# Reshaping a nanobody against the RimM PRC barrel

The target is the PRC barrel domain of ribosome maturation factor RimM from Colwellia psychrerythraea.

Target sequence: EDDFYWRDLIGMSVVTNKGYDLGVVTDMMETGANDVLVVKANLKDGFSKKERLIPYLFEQVIESVSIENKQICVDWDPGF

Starting nanobody, numbered sequentially: QVQLVESGGGLVQAGGSLRLSCAASGRTANIIAGGWFRQAPGKERDIVAAILPEIDLTYYADSVKGRFTISRDNAKNTVYLQMNSLKPEDTAVYYCNALYKESKTSPLYSSWGQGTQVTVSS

Every structure and every effect on binding here is a computational prediction, not a measurement.

## CDR1 and CDR3 at the target's C-terminal tail

The first replacement, G34L in CDR1, is worth a look because it improves predicted binding. Like glycine, leucine only grazes target F80, so the contacts do not explain the gain. This design becomes the template, the best so far and the basis for the next round.

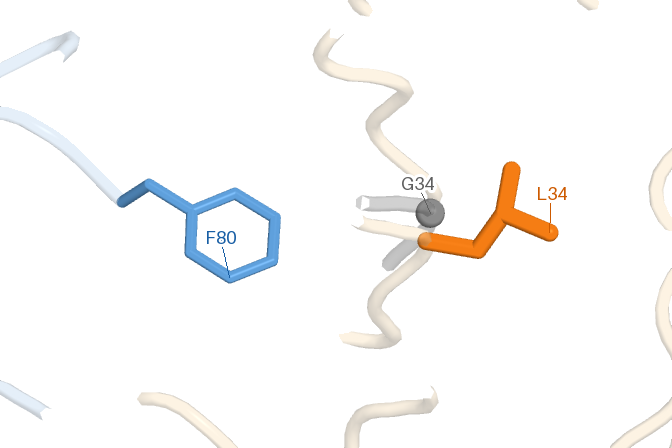
G34L beside target F80, with the old side chain in gray, the new one in orange and the target in blue. Dashes in these pictures mark polar contacts in a single prediction; the text counts only contacts that most of the models share.

Predicted binding after S110I in CDR3 is weaker. Serine hydrogen-bonds to target D77, whereas isoleucine can only rest against it. The lost bond may outweigh the packing gained elsewhere, on target V36, G79 and F80. The template keeps S110.

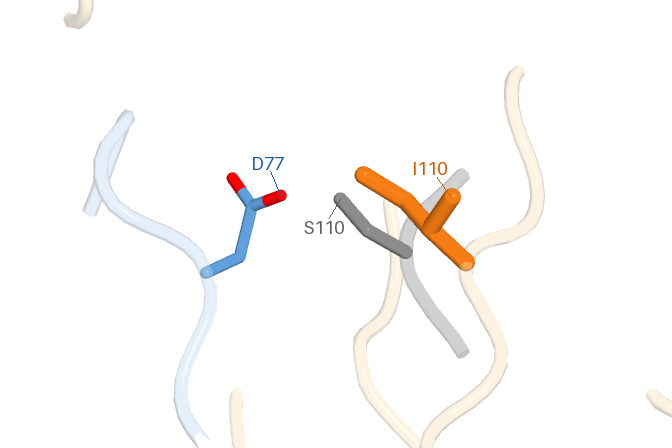
S110I next to target D77.

## CDR2 along the strands, with CDR1 and CDR3 at the tail

Modeling suggests that, with L57D/L99P, the binder loses much of its affinity. In the template, binder L57 brushes target M29, T31, V36 and L53, while L99 nestles against target W76, D77 and F80. The variant cannot be placed reliably, so its contacts are unknown. Both replacements are dropped.

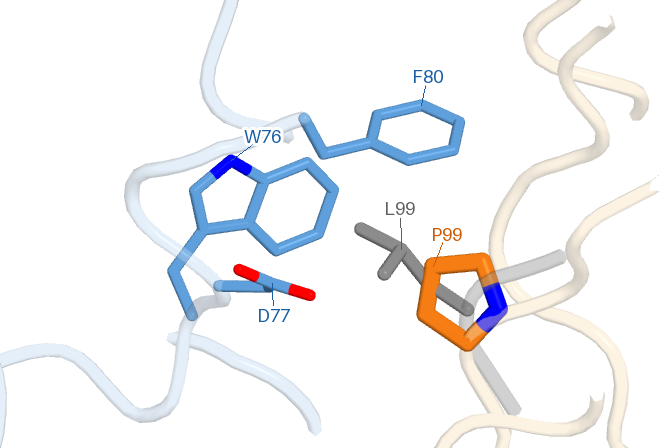
L99P among target W76, D77 and F80.

A33S/L57F merits attention because it sharply impairs predicted binding. It makes the alanine lying against target F80 more polar and enlarges the leucine near target M29 and V36. Either could disturb the fit, but no trustworthy complex emerges to show how. The template stands.

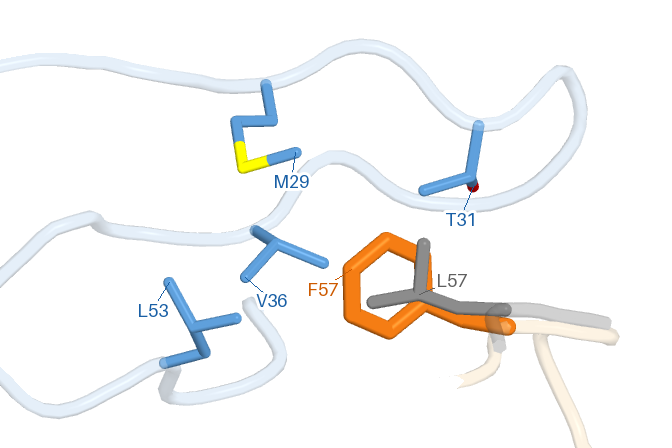
L57F facing target M29, T31, V36 and L53.

With L57D alone, computed binding is weaker. Aspartate stays loosely in touch with target M29 and L53 but leaves T31 and V36, and binder E54 loses its hydrogen bond to target Q60. A charge probably suits this largely nonpolar patch poorly, and leucine stays. The loss is smaller than with L57D/L99P, which suggests that the proline adds damage of its own.

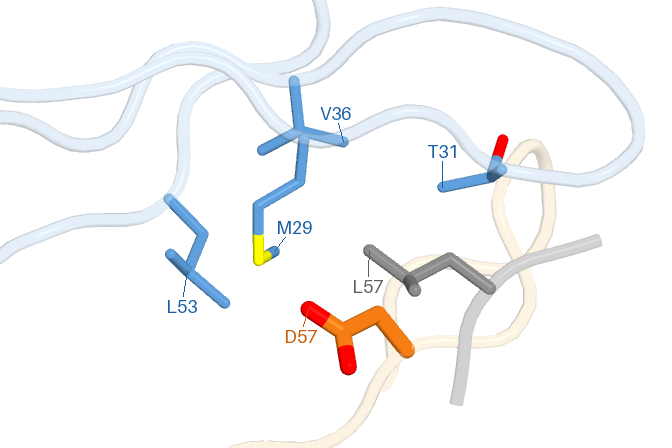
L57D facing target M29, T31, V36 and L53.

## Around target Q60, W76 and F80

Upon I32Y/G35W, the model indicates a large loss of affinity. Binder I32 normally leans on target Q60 and W76, and G35 sits at the edge of target F80. Two aromatic rings may overcrowd this region, although the variant has no dependable placement to confirm it. Neither is kept.

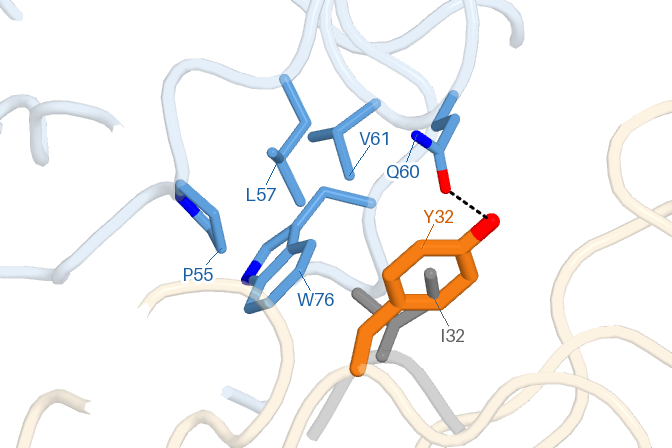
I32Y near target P55, L57, Q60, V61 and W76.

L99W is worth examining because it greatly weakens predicted binding on its own. Leucine fits against target W76, D77 and F80, while tryptophan leaves the binding arrangement unresolved. Both are hydrophobic, so size and shape probably matter here. L99 remains.

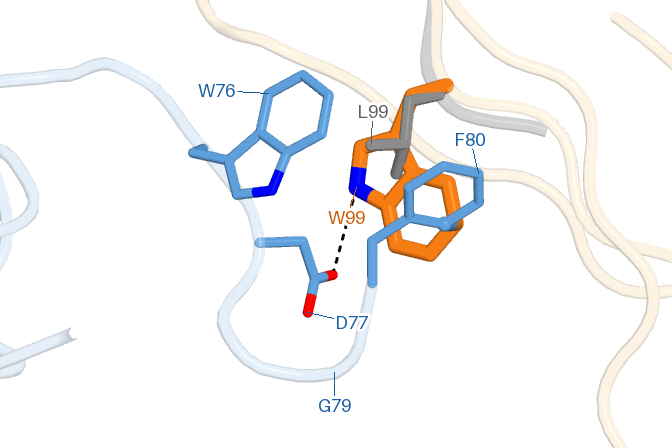
L99W among target W76, D77, G79 and F80.

Binding after G35I/L108N is expected to be far weaker. Binder L108 lies against target D75 and W76 and forms a backbone hydrogen bond to D75. Asparagine offers less nonpolar surface, while isoleucine adds bulk near target F80. With no settled complex, the cause remains open, and the pair is discarded.

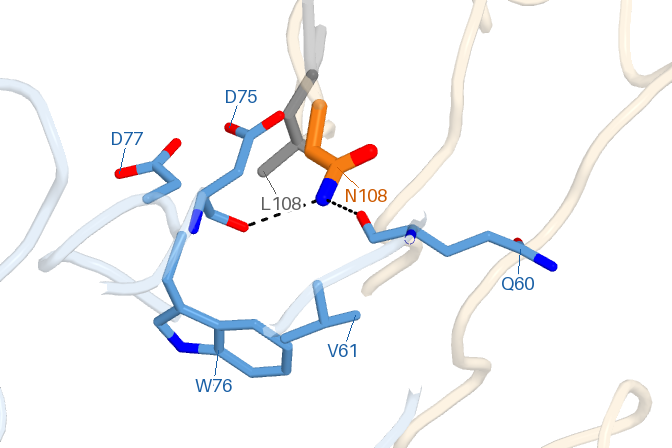
L108N near target Q60, V61, D75, W76 and D77.

Modeling suggests that I55G/L99H costs the binder a great deal of affinity. The pair removes the side chain touching target N34 and L57 and puts a polar ring in place of the leucine beside target W76 and F80. The new contacts cannot be read reliably, though the result fits a preference for leucine at 99. The template is unchanged.

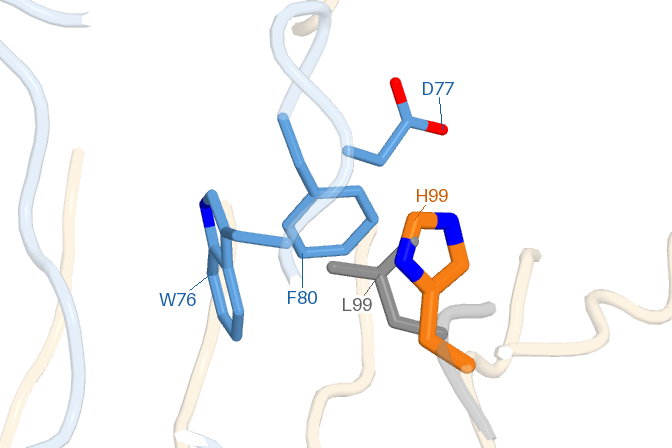
L99H among target W76, D77 and F80.

N30H in CDR1 is of interest because it hardly moves predicted binding. Asparagine has no lasting contact with the target, and histidine only skims target Q60, so the position appears peripheral. The template retains N30.

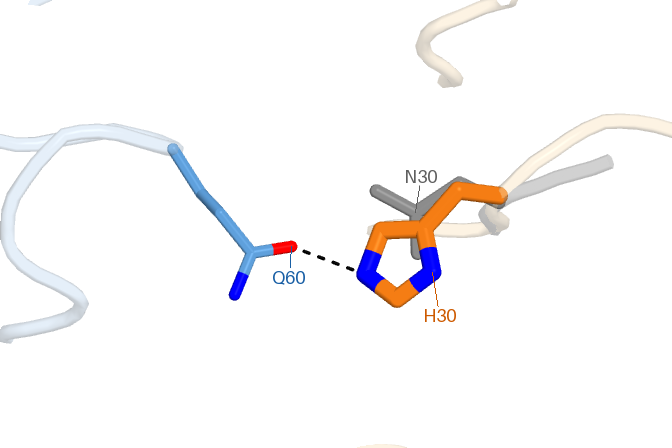
N30H beside target Q60.

## CDR2 and the target loop from T31 to N34

Predicted binding after E54I/I55S is stronger. Binder position 54 trades a hydrogen bond to target Q60 for light contact with target A33, N34 and L57. Position 55 shifts from target N34 and L57 to T31. Elsewhere, binder L57, K101 and L108 gain packing on target V36, D75 and D77, respectively, while some contacts disappear, including the hydrogen bond from S110 to target D77. That bond is therefore dispensable in this setting.

Moving the hydrophobic side chain one position along may seat CDR2 better, but neither replacement can take sole credit. Both enter the template.

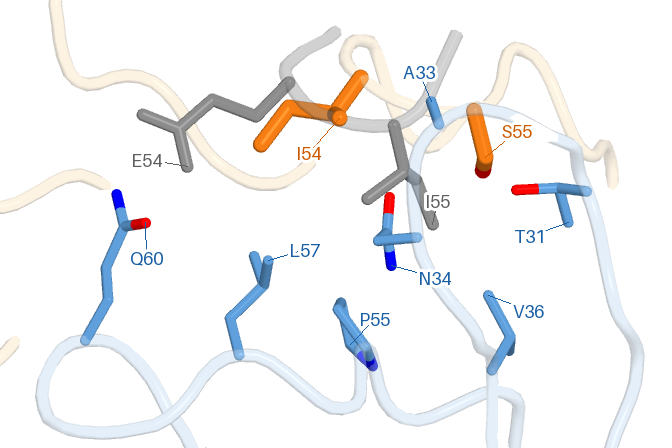
E54I/I55S near target T31, A33, N34, L57 and Q60.

In the model, the binder loses affinity upon A50K/I54N. Lysine keeps alanine's contact with target F80, reaches target L53 and hydrogen-bonds to the backbone of both. However, N54 loses touch with target L57, and binder L108 loses its backbone hydrogen bond to target D75. Burying a charge or giving up nonpolar contact may cost more than the new bonds return. A50 and I54 stay.

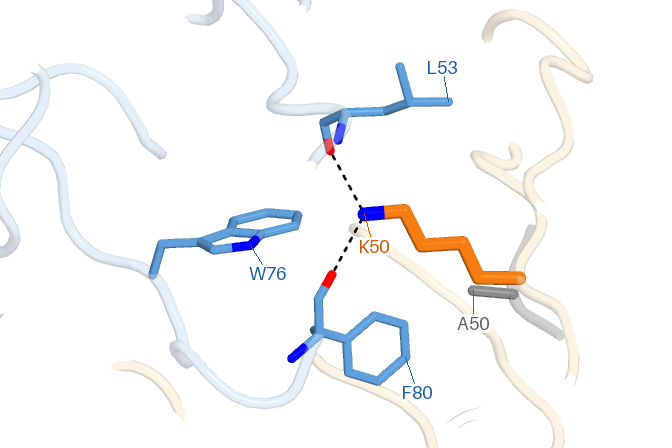
A50K near target L53, W76 and F80.

## Binder G35 and the rim of the interface

G35V/Y59K deserves a look because it severely impairs computed binding. Binder Y59 lightly touches target K49, E51 and L53, so a lysine there would meet both charges, while valine adds bulk near target F80. No credible bound arrangement shows which matters, and the template stands.

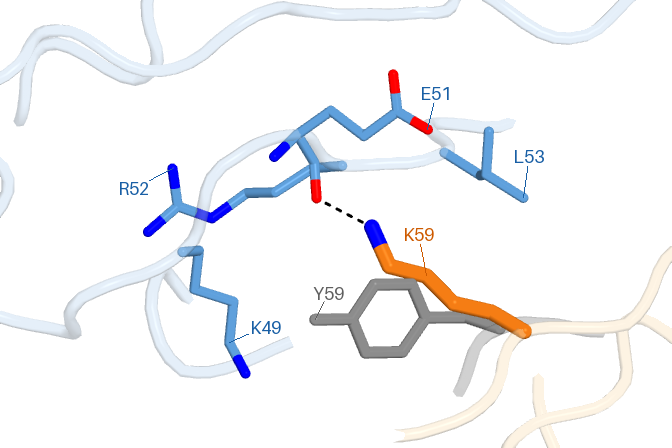
Y59K near target K49, E51, R52 and L53.

Binding after G35S/S106R is predicted to be much weaker. The original residues only graze target F80 and D75, respectively, and the variant's placement is uncertain, so contacts explain little. Every pair that replaces G35 fares badly, hinting that glycine is preferred, but none isolates it. This pair is also dropped.

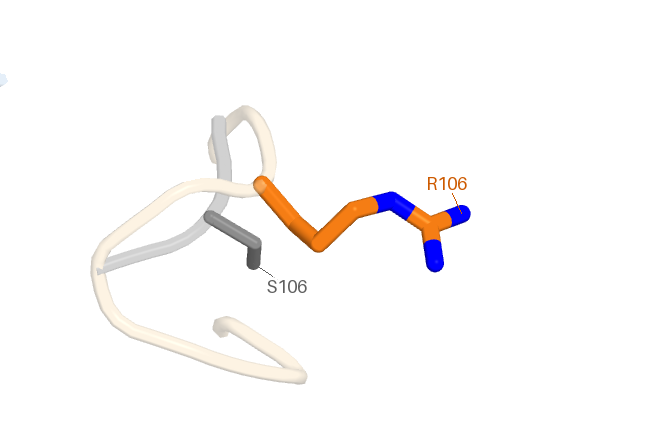
S106R, with no target residue close enough to be drawn.

## The target surface from P55 to V61

Modeling suggests that, upon I32V/L52P, the binder suffers a large drop in affinity. Valine keeps isoleucine's contact with target Q60 but exchanges W76 for V61. Binder L52 rests on target V36, L53 and P55, whereas proline makes no stable contact. Uncovering that hydrophobic patch is a plausible cause, though I32V may contribute. Neither is adopted.

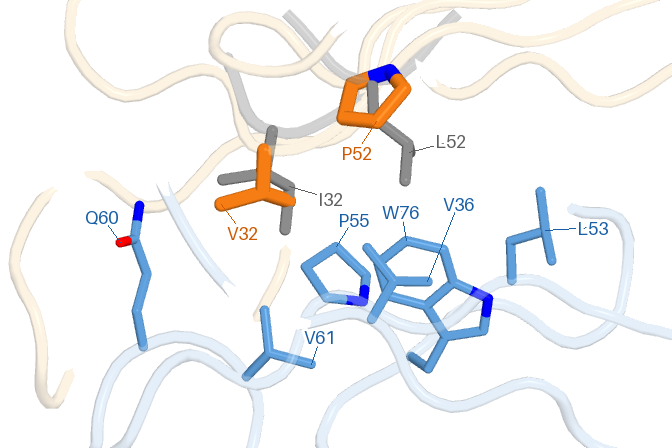
I32V/L52P near target V36, L53, P55, Q60, V61 and W76.

I54M/Y109Q is worth a look because it improves predicted binding. Where isoleucine only brushes target A33, N34 and L57, methionine settles against the latter two, perhaps because it is longer and more flexible. Binder position 109 has no steady target contact before or after, but an indirect contribution cannot be excluded. Both replacements join the template.

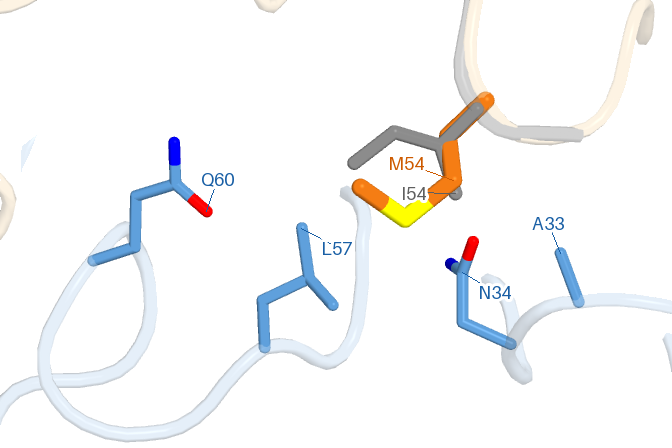
I54M near target A33, N34, L57 and Q60.

Computed binding after K104P in CDR3 is about the same. Lysine lies along target E59 and Q60 and forms a salt bridge with E59, while proline scarcely reaches either. The bridge seems to add little, possibly because water competes for the charges. The template keeps K104.

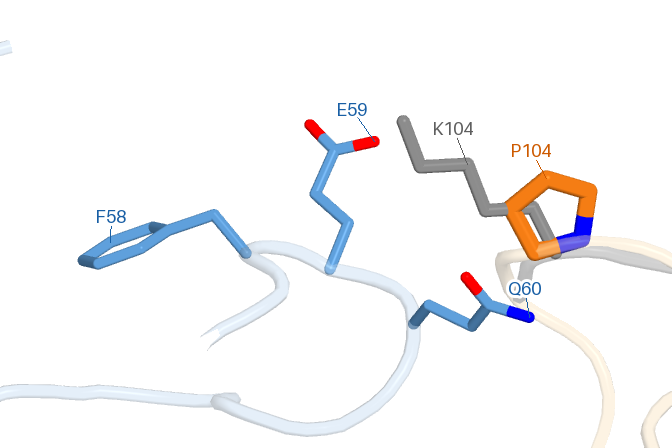
K104P beside target F58, E59 and Q60.

## The whole interface

The best design carries G34L/E54M/I55S/Y109Q. It is predicted to bind far better than the starting nanobody, with moderate confidence in the modeled interface.

Final sequence: QVQLVESGGGLVQAGGSLRLSCAASGRTANIIALGWFRQAPGKERDIVAAILPMSDLTYYADSVKGRFTISRDNAKNTVYLQMNSLKPEDTAVYYCNALYKESKTSPLQSSWGQGTQVTVSS

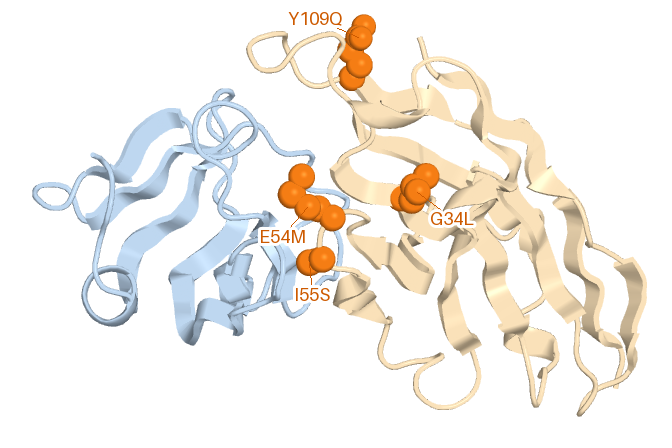
The final complex, with the target in pale blue, the binder in pale orange and side chains that differ from the start as orange spheres.

The predictions favor a binder that surrounds target W76 and F80 with closely fitted, mostly nonpolar side chains: I32, A33, F37, I47, A50, L99 and L108. A second hydrophobic patch, formed by target M29, V36, L53 and P55, suits the leucines at binder positions 52 and 57. Beside it, the favored combination is methionine at 54, reaching target N34 and L57, and a small serine at 55, against target T31.

Polar residues complete the fit. Binder K101 pairs with target D75 and hydrogen-bonds to the backbone of target Q60, although no round tests it. Near target D77, serine is favored over isoleucine at binder position 110.

The predictions argue against tryptophan at binder position 99 and aspartate at 57. On the less certain evidence of paired replacements, they also discourage proline at 52 or 99, lysine at 50 and anything larger than glycine at 35.